# Substitutions in a nanobody against a bacterial phosphoesterase

The target is a bacterial phosphoesterase, or possibly one domain of it.

Target sequence: MSAEEPRTARIGVISDTHGHLGAEALEALAGVDHIIHAGDIGNPSILMELEAIAPVTAVLGNGDSALAVFGLRAVERVVVAGIRFLVVHIPADVVRRQDVDVIVVGHTHRPQVRRDDGVLYVNPGSPSRSRGDGHTIALIDIVDGRADARIVPLDRA

Starting nanobody, numbered sequentially along the chain: QVQLVESGGGVVQTGDSLMLSCTVSGHISSRAAMGWFRQTPRKQREFVAAISSRGIVTIYGNSVKGRFTVSRDNAKNMVYLRMNSLKPEDTAVYFCAVEENAFRLNRDPEAYDYWGQGTQVTVSS

Co-folded model of the target and the binder:
């Protein structure tokens, strides 16, 4: 156990904002304990908006080279409430590791949640650029060493 | 205004464990993140670990992943680094540091606003 106290957390998961972040995404992220951005952020104002909600872990997407000056990396490994995360933008770049509980990716703009061989895979889709699956984010709830994810649609009639 | 004091360093053998402590005094932001760095003579500071303000998010340097654990006790204004399976290459002066307005955990020492004086850890073969 790397963290001393918390075994419960809610994590907002977002990707492929491409410089646009609407009120519905911000509302859906309200109250989370941490935010993961899986790349193609677009510009630094996105990070500032997300950081107003919660601390942010972010990776560079294929369009984000100018954001490297903020110390962002192409791959991040973080531990949140005892759960080990691997974050990388492009799904094909995932290198499977024995010490990973959750893999977060983006790039495709197509939301997906699945569990393979005990590893939870999450692609939150995009809150701003749909490719046929609507505008989405994801939420991950961690309770007593178990992480579960859901896709949150942002489109309303 | 902010002062950090590391303690718990010393001489140990390869394979031993050691716990470093960092006492933080003065006022820091409720969003402040804490980092541990280490330095050997003639080298740049190496990132060891960082922990978020609420203690729920941690990151580690590649050379210490799986062996070191960072934690914090905000009620006591303390930050800890538990070092297991120590190797001679872990020999260094260890510094704790504060990034007062952290919006993310940062590996770059230039992002940190306040630094401790350091504590020596020496690992004998």
């Amino acid at each position: 156990m790397s963290a001393e106290e918390p075994r419960t957390a809610r994590i907002g998961v977002i990707s492929d904002t491409h410089g646009h972040l609407g009120a519905e995404a911000l509302e859906a992220l309200a109250g989370v304990d941490h935010i993961i951005h899986a790349g193609d952020i677009g510009n630094p104002s996105i990070l500032m908006e997300l950081e107003a909600i919660a601390p942010v872990t972010a990776v560079l997407g294929n369009g984000d080279s100018a954001l490297a000056v903020f110390g962002l990396r192409a791959v991040e490994r973080v531990v949140v409430a005892g759960i080990r995360f691997l974050v990388v933008h492009i799904p094909a770049d995932v290198v499977r590791r024995q010490d990973v509980d959750v893999i977060v990716v983006g790039h495709t703009h197509r939301p997906q949640v699945r569990r393979d061989d005990g590893v939870l895979y999450v692609n939150p889709g995009s809150p701003s650029r749909s490719r046929g699956d609507g505008h989405t984010i994801a939420l991950i709830d961690i309770v007593d060493g178990r992480a579960d994810a859901r896709i949150v649609p942002l489109d309303r009639a | 205004q902010v002062q950090l004091v590391e303690s718990g360093g010393g001489v140990v053998q390869t394979g031993d464990s050691l716990m470093l402590s960092c006492t933080v005094s003065g006022h820091i932001s409720s969003r402040a993140a804490m980092g541990w760095f280490r330095q050997t003579p003639r080298k740049q500071r190496e990132f060891v670990a960082a922990i978020s303000s609420r203690g729920i998010v941690t990151i580690y340097g590649n050379s210490v992943k799986g062996r070191f654990t960072v934690s914090r006790d905000n009620a006591k204004n303390m930050v800890y680094l538990r070092m297991n399976s120590l190797k001679p290459e872990d020999t260094a002066v260890y510094f704790c540091a504060v990034e007062e307005n952290a919006f993310r955990l940062n590996r770059d020492p230039e992002a940190y606003d306040y630094w401790g004086q350091g504590t020596q850890v020496t690992v004998s073969s």

All structures and binding outcomes here come from computation rather than measurement.

## R104G

In the binder's CDR3, R104 hydrogen-bonds to the backbone of target F70. Replacing it with glycine is predicted to be harmful, and the starting design remains the incumbent. The mutant cannot be placed on the target with confidence. Glycine removes the side chain and loosens the loop, and either could explain the loss.

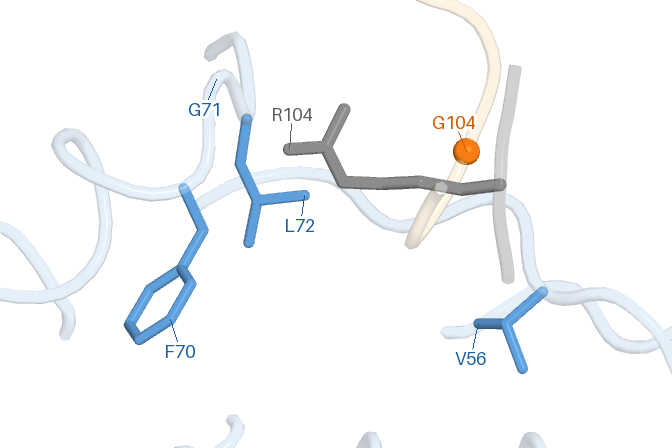
R104G near target V56, F70, G71 and L72, with the old side chain gray, the new one orange and target residues blue. Throughout, dashed lines are the polar contacts of just the one model drawn; only those that persist from model to model count as bonds in the text.

## R54K

The binder's R54, in CDR2, forms a salt bridge with target D33. With lysine here, predicted binding is much stronger, and this mutant becomes the incumbent. Yet K54 has no persistent partner, and binder R31 also loses its hydrogen bond to the backbone of target E51. The contacts do not explain the gain, though the salt bridge is evidently dispensable.

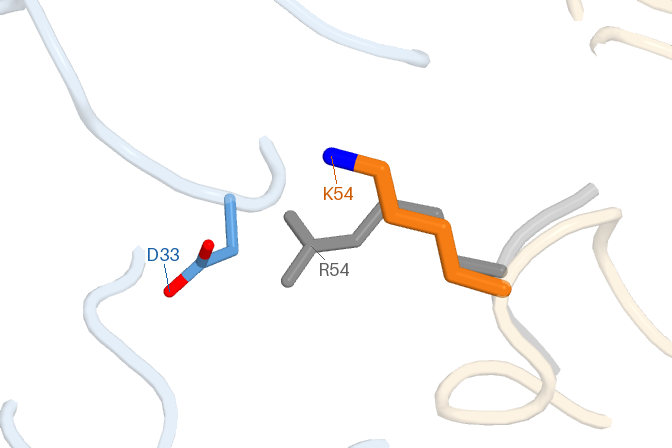
R54K beside target D33.

## V57W

V57 of CDR2 rests against target H34 and V80. Tryptophan in its place has a strongly negative predicted effect, so valine stays. No reliable pose emerges, probably because a spot that suits a small branched side chain cannot take an indole ring.

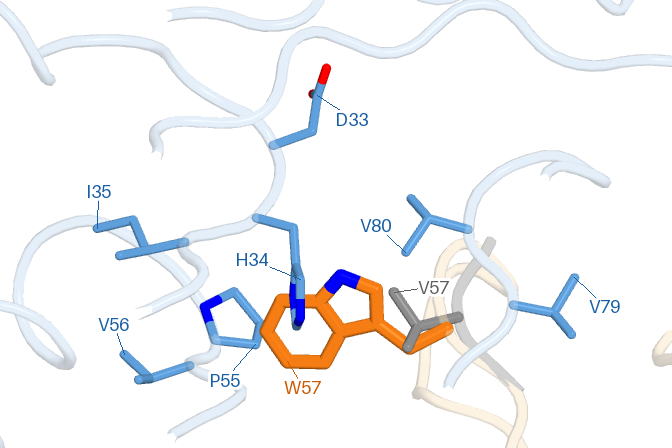
V57W overlaid on the earlier pose, near target D33, H34, P55 and V80.

## I56D, I59P and R104Q

In the incumbent, CDR2's I56 makes a backbone hydrogen bond with target A81, and I59 contacts target V78. The binder's R104 bonds to the target's F70 backbone and lies against L72. Together, the three substitutions are predicted to be very harmful and are dropped.

The binding mode becomes uncertain. Aspartate puts negative charge near target D33, proline constrains the CDR2 backbone, and glutamine lacks arginine's reach and charge, but their effects cannot be separated.

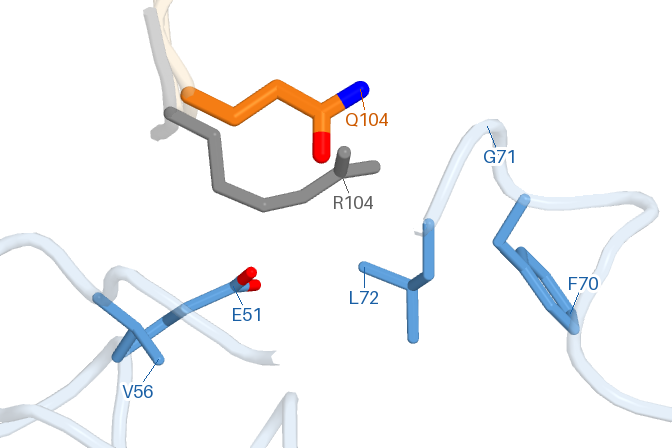
R104Q overlaid on the earlier pose, near target E51, V56, F70 and L72.

## I59Y

The binder's I59 sits on V78, in a target strand. Tyrosine weakens predicted binding, leaving the incumbent unchanged. The ring still touches V78, so the difference may lie in how closely the side chain fits this valine.

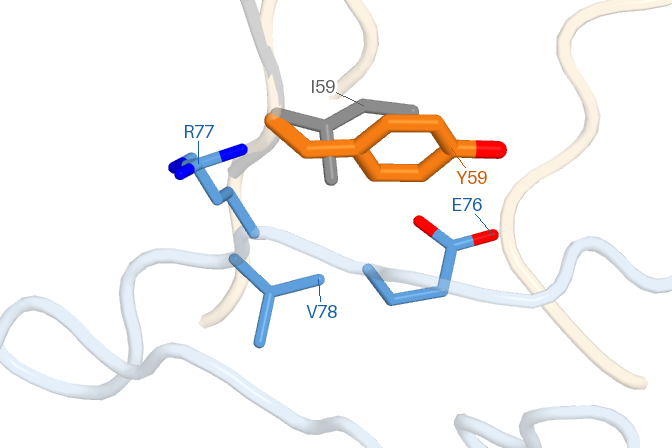
I59Y beside target E76, R77 and V78.

## K54Y

The binder's K54 has no consistent contact with the target. The predicted effect of tyrosine here is strongly negative, and lysine is retained. The complex no longer settles into a dependable arrangement. No lost contact accounts for this, although a stiff, neutral ring may suit the loop less well than a flexible, charged chain.

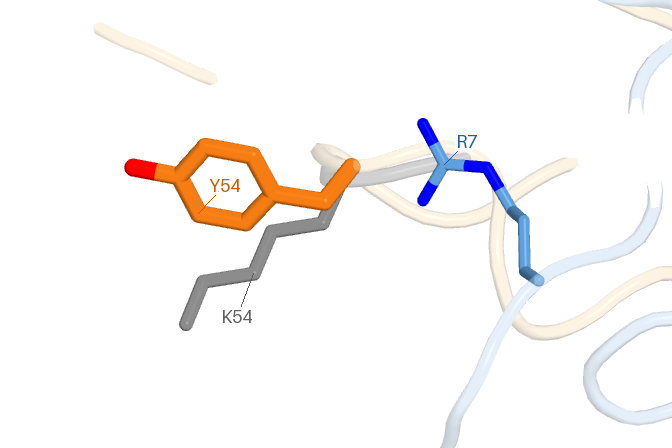
K54Y overlaid on the earlier pose, near target R7.

## R104N

This mutant puts asparagine in place of binder R104, which holds the target's F70 backbone and touches L72. Predicted binding is much weaker, and the incumbent stands.

The nanobody shifts. N104 contacts target T57 and hydrogen-bonds to E76 and the A58 backbone, while binder V57 and F103 pick up target V78 and L47, respectively. Meanwhile, F103 loses its backbone bond to target V56, binder R107 stops packing on target R73, and binder K65 moves away from the like charge of target R77. The shorter side chain seems to find partners only by giving up a more favorable pose.

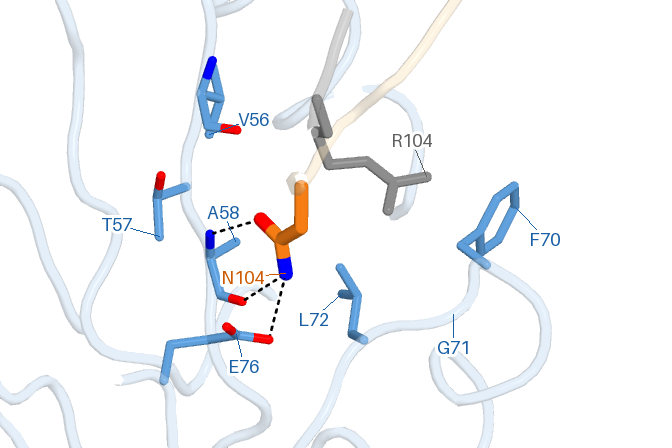
R104N among target T57, A58, F70, L72 and E76.

## R31Q, T58L and F103Y

R31, in CDR1, only grazes target E51, and CDR2's T58 pairs its backbone with that of target V79. In CDR3, F103 lies against E51 and makes a backbone hydrogen bond with target V56. The combination is predicted to be very harmful and is discarded.

Q31 has no stable partner, L58 keeps the backbone bond and adds packing on V79, and Y103 retains phenylalanine's contacts. So little is lost that the contacts explain neither the decline nor which substitution causes it.

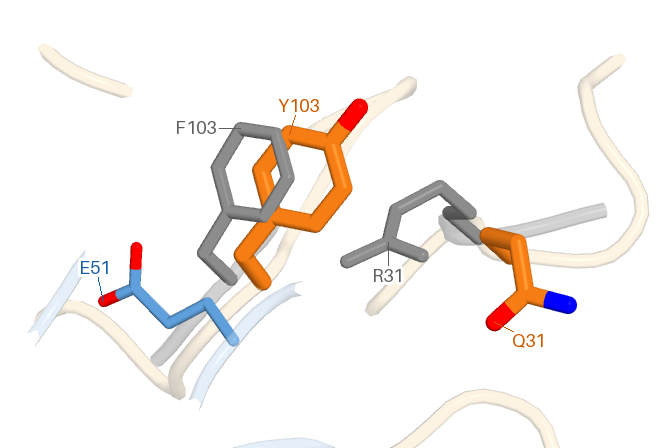
F103Y and R31Q, shown with target E51.

## K54R, F103V and A111S

Neither the binder's K54 nor CDR3's A111 engages the target steadily, whereas F103 touches target E51 and bonds to the V56 backbone. Changing all three makes predicted binding far weaker, so none is kept. The mutant has no trustworthy pose. Restoring arginine undoes the earlier gain at position 54 and probably contributes, but the other substitutions may too.

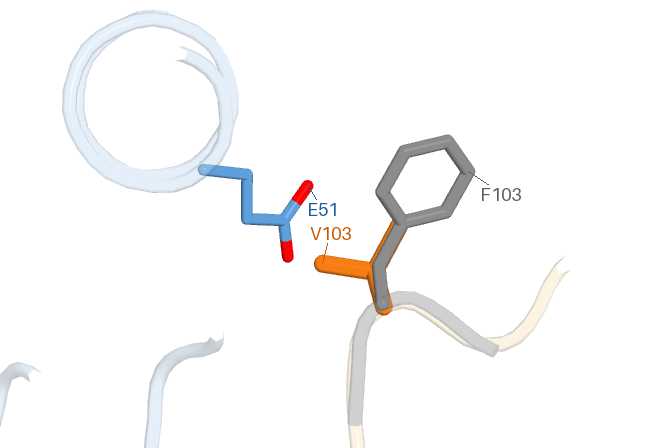
F103V overlaid on the earlier pose, beside target E51.

## R104S

Serine now replaces the binder arginine that reaches target F70 and L72. The predicted effect is strongly negative, and R104 remains. No convincing complex forms in the model. Alongside glycine and asparagine, this suggests that the position needs arginine's length, its charge or both, and that a short hydrogen-bonding group is not enough.

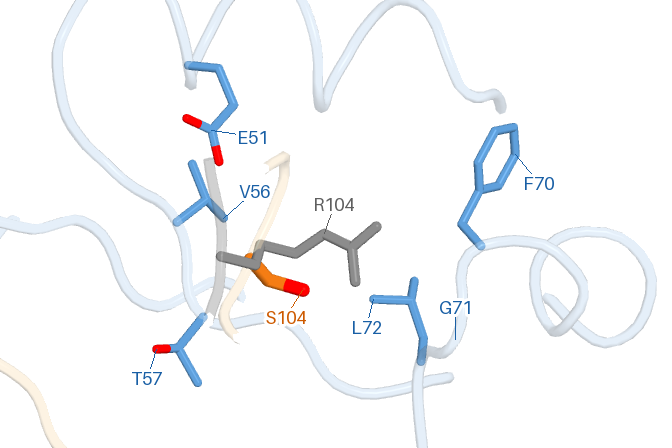
R104S near target E51, V56, F70 and L72.

## I56P

The binder's I56 is tied to target A81 backbone to backbone. Proline here is predicted to be highly harmful and is not adopted. The pose becomes unreliable, plausibly because proline lacks an amide hydrogen and restricts the backbone just where CDR2 pairs with the target.

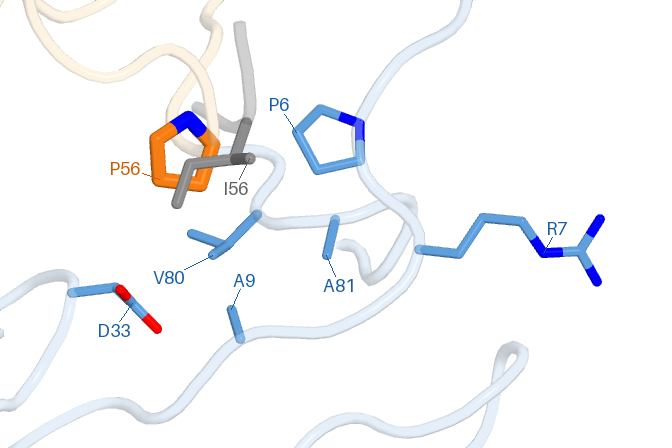
I56P near target P6, A9, D33, V80 and A81.

## I56F

Phenylalanine is next at binder position 56, where isoleucine makes the backbone bond to target A81. Predicted binding weakens sharply, and the incumbent keeps I56. Again the docking is uncertain. Phenylalanine retains the amide hydrogen, so the likelier problem is a ring too bulky or rigid for the site.

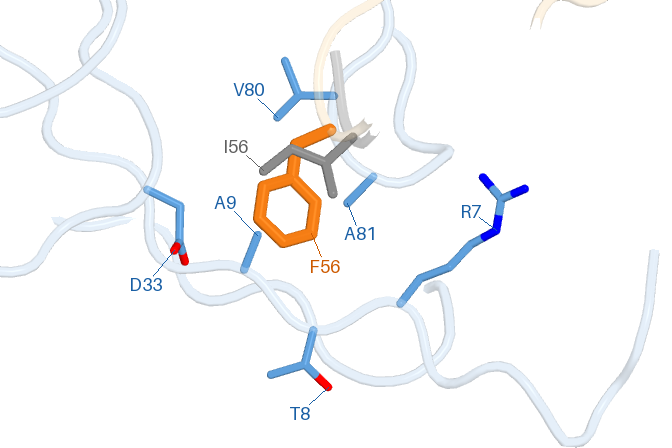
I56F near target R7, A9, D33, V80 and A81.

## R107W

CDR3's R107 forms a salt bridge with target E76 and lies against target R73, despite their shared charge. Tryptophan has a large negative predicted effect, so arginine stays. The mutant finds no well-defined position on the target. An indole could stack on R73 but cannot make the salt bridge, which may matter more than relieving the repulsion.

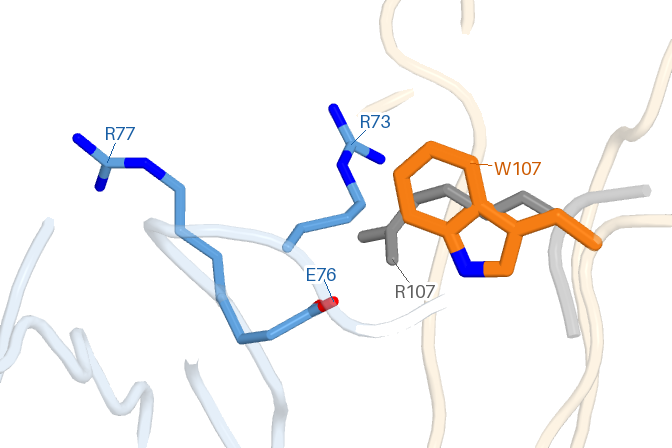
R107W beside target R73, E76 and R77.

## F103I

Binder F103 combines packing on target E51 with a backbone bond to target V56. Isoleucine is predicted to be harmful and is not carried forward. I103 still touches E51, but the pose shifts, the backbone bond disappears and binder I56 gains contact with target P6. Branching close to the main chain may disfavor the loop shape that bond requires.

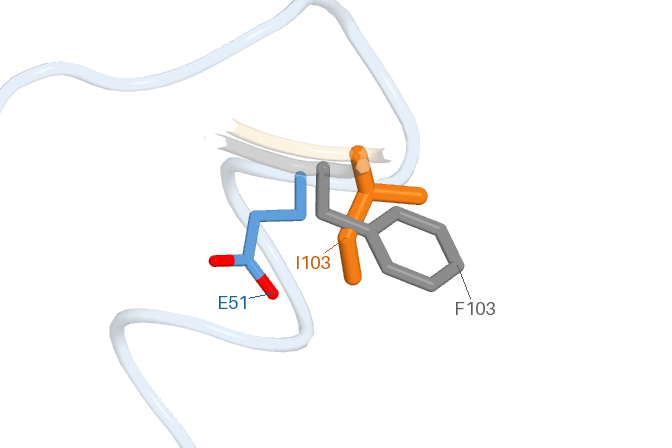
F103I beside target E51.

## I59L

Leucine replaces its isomer at binder position 59, which packs against target V78. Predicted binding is weaker, so I59 is retained. L59 only brushes target E76, R77 and V78, although binder I56 gains packing on target A81. With tyrosine also unfavorable, isoleucine's particular shape appears to matter, beyond its hydrophobicity.

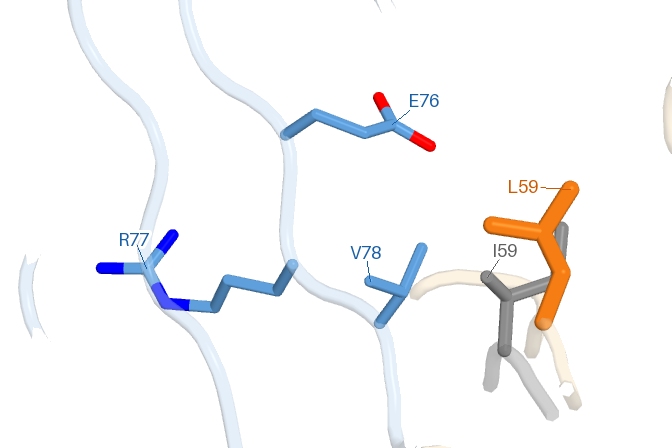
I59L beside target E76, R77 and V78.

## T58S

The binder's T58 meets target V79 through a backbone hydrogen bond. Serine is predicted to be helpful, and this mutant, carrying R54K and T58S, becomes the incumbent. The bond survives, and binder I56 now packs against target P6. Removing a methyl group may let CDR2 settle more comfortably along the target strand.

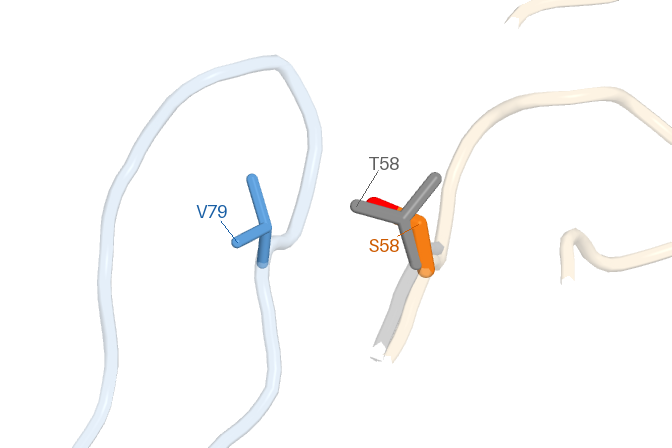
T58S beside target V79.

## S58T, A102F and R104S

The binder's S58 bonds to the target's V79 backbone, while A102, in CDR3, has no regular partner. In this incumbent, R104 forms a salt bridge with target E51 as well as engaging F70 and L72. The joint predicted effect is strongly negative, and all three substitutions are set aside.

No pose is well supported. R104S was already damaging alone and S58T reverses a gain, so little can be inferred about A102F.

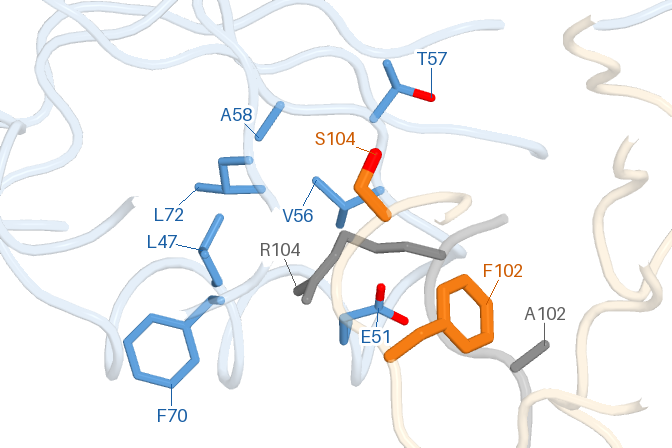
R104S and A102F near target L47, E51, V56, F70 and L72.

## R31K, I56L and F103P

Binder R31 has no lasting contact, while I56 touches target P6 and D33 and bonds to the A81 backbone. The binder's F103 lies on target E51 and bonds to the V56 backbone. With all three replaced, predicted binding is stronger, and the mutant becomes the incumbent.

K31 remains unengaged. L56 keeps isoleucine's contacts and adds packing on target A9, V80 and A81. P103 preserves both the E51 contact and the backbone bond, necessarily through its carbonyl. Leucine may fill its patch better and proline may steady CDR3, but the gain can only be assigned to the set.

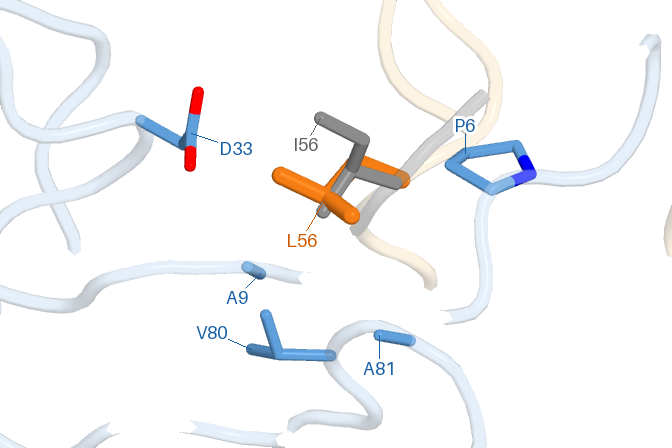
I56L among target P6, A9, D33, V80 and A81.

## The resulting design

The best design overall carries R31K, R54K, I56L, T58S and F103P. Its predicted binding is much stronger than that of the starting nanobody, and its interface is modelled with confidence.

Final sequence: QVQLVESGGGVVQTGDSLMLSCTVSGHISSKAAMGWFRQTPRKQREFVAAISSKGLVSIYGNSVKGRFTVSRDNAKNMVYLRMNSLKPEDTAVYFCAVEENAPRLNRDPEAYDYWGQGTQVTVSS

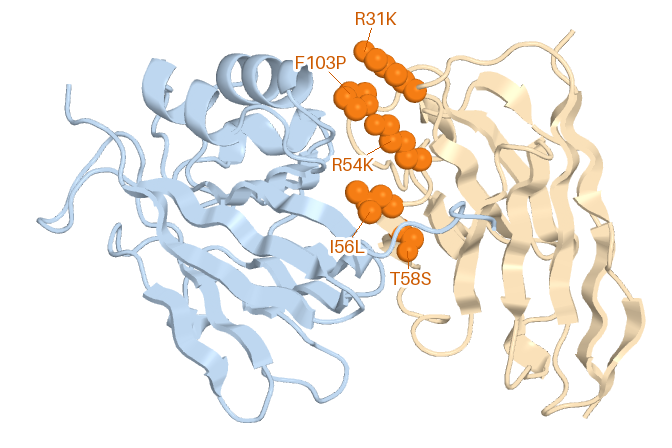
The whole final complex, with the target pale blue, the binder pale orange and side chains that differ from the start as orange spheres.

## What this target wants from a binder

The predictions favor a CDR2 that runs along the target from V78 to A81, with backbone hydrogen bonds from binder positions 56 and 58. Modest aliphatic side chains suit this surface: leucine or isoleucine at 56, valine at 57 against target H34 and V80, and isoleucine at 59 against target V78. Serine is preferred to threonine at 58, and framework Y60 adds packing on target V79. At binder position 54, lysine is favored over arginine and tyrosine despite having no steady contact.

In CDR3, the predictions favor keeping both arginines. R104 pairs with target E51, bonds to the F70 backbone and packs against V56 and L72, while R107 pairs with target E76. Binder position 103 appears to need a residue that touches E51 while preserving the backbone bond to target V56, as phenylalanine and proline do.

The modelled outcomes argue against aromatic rings at binder positions 54, 56, 57 and 59, proline at 56, leucine at 59, isoleucine at 103, short side chains at 104 and tryptophan at 107.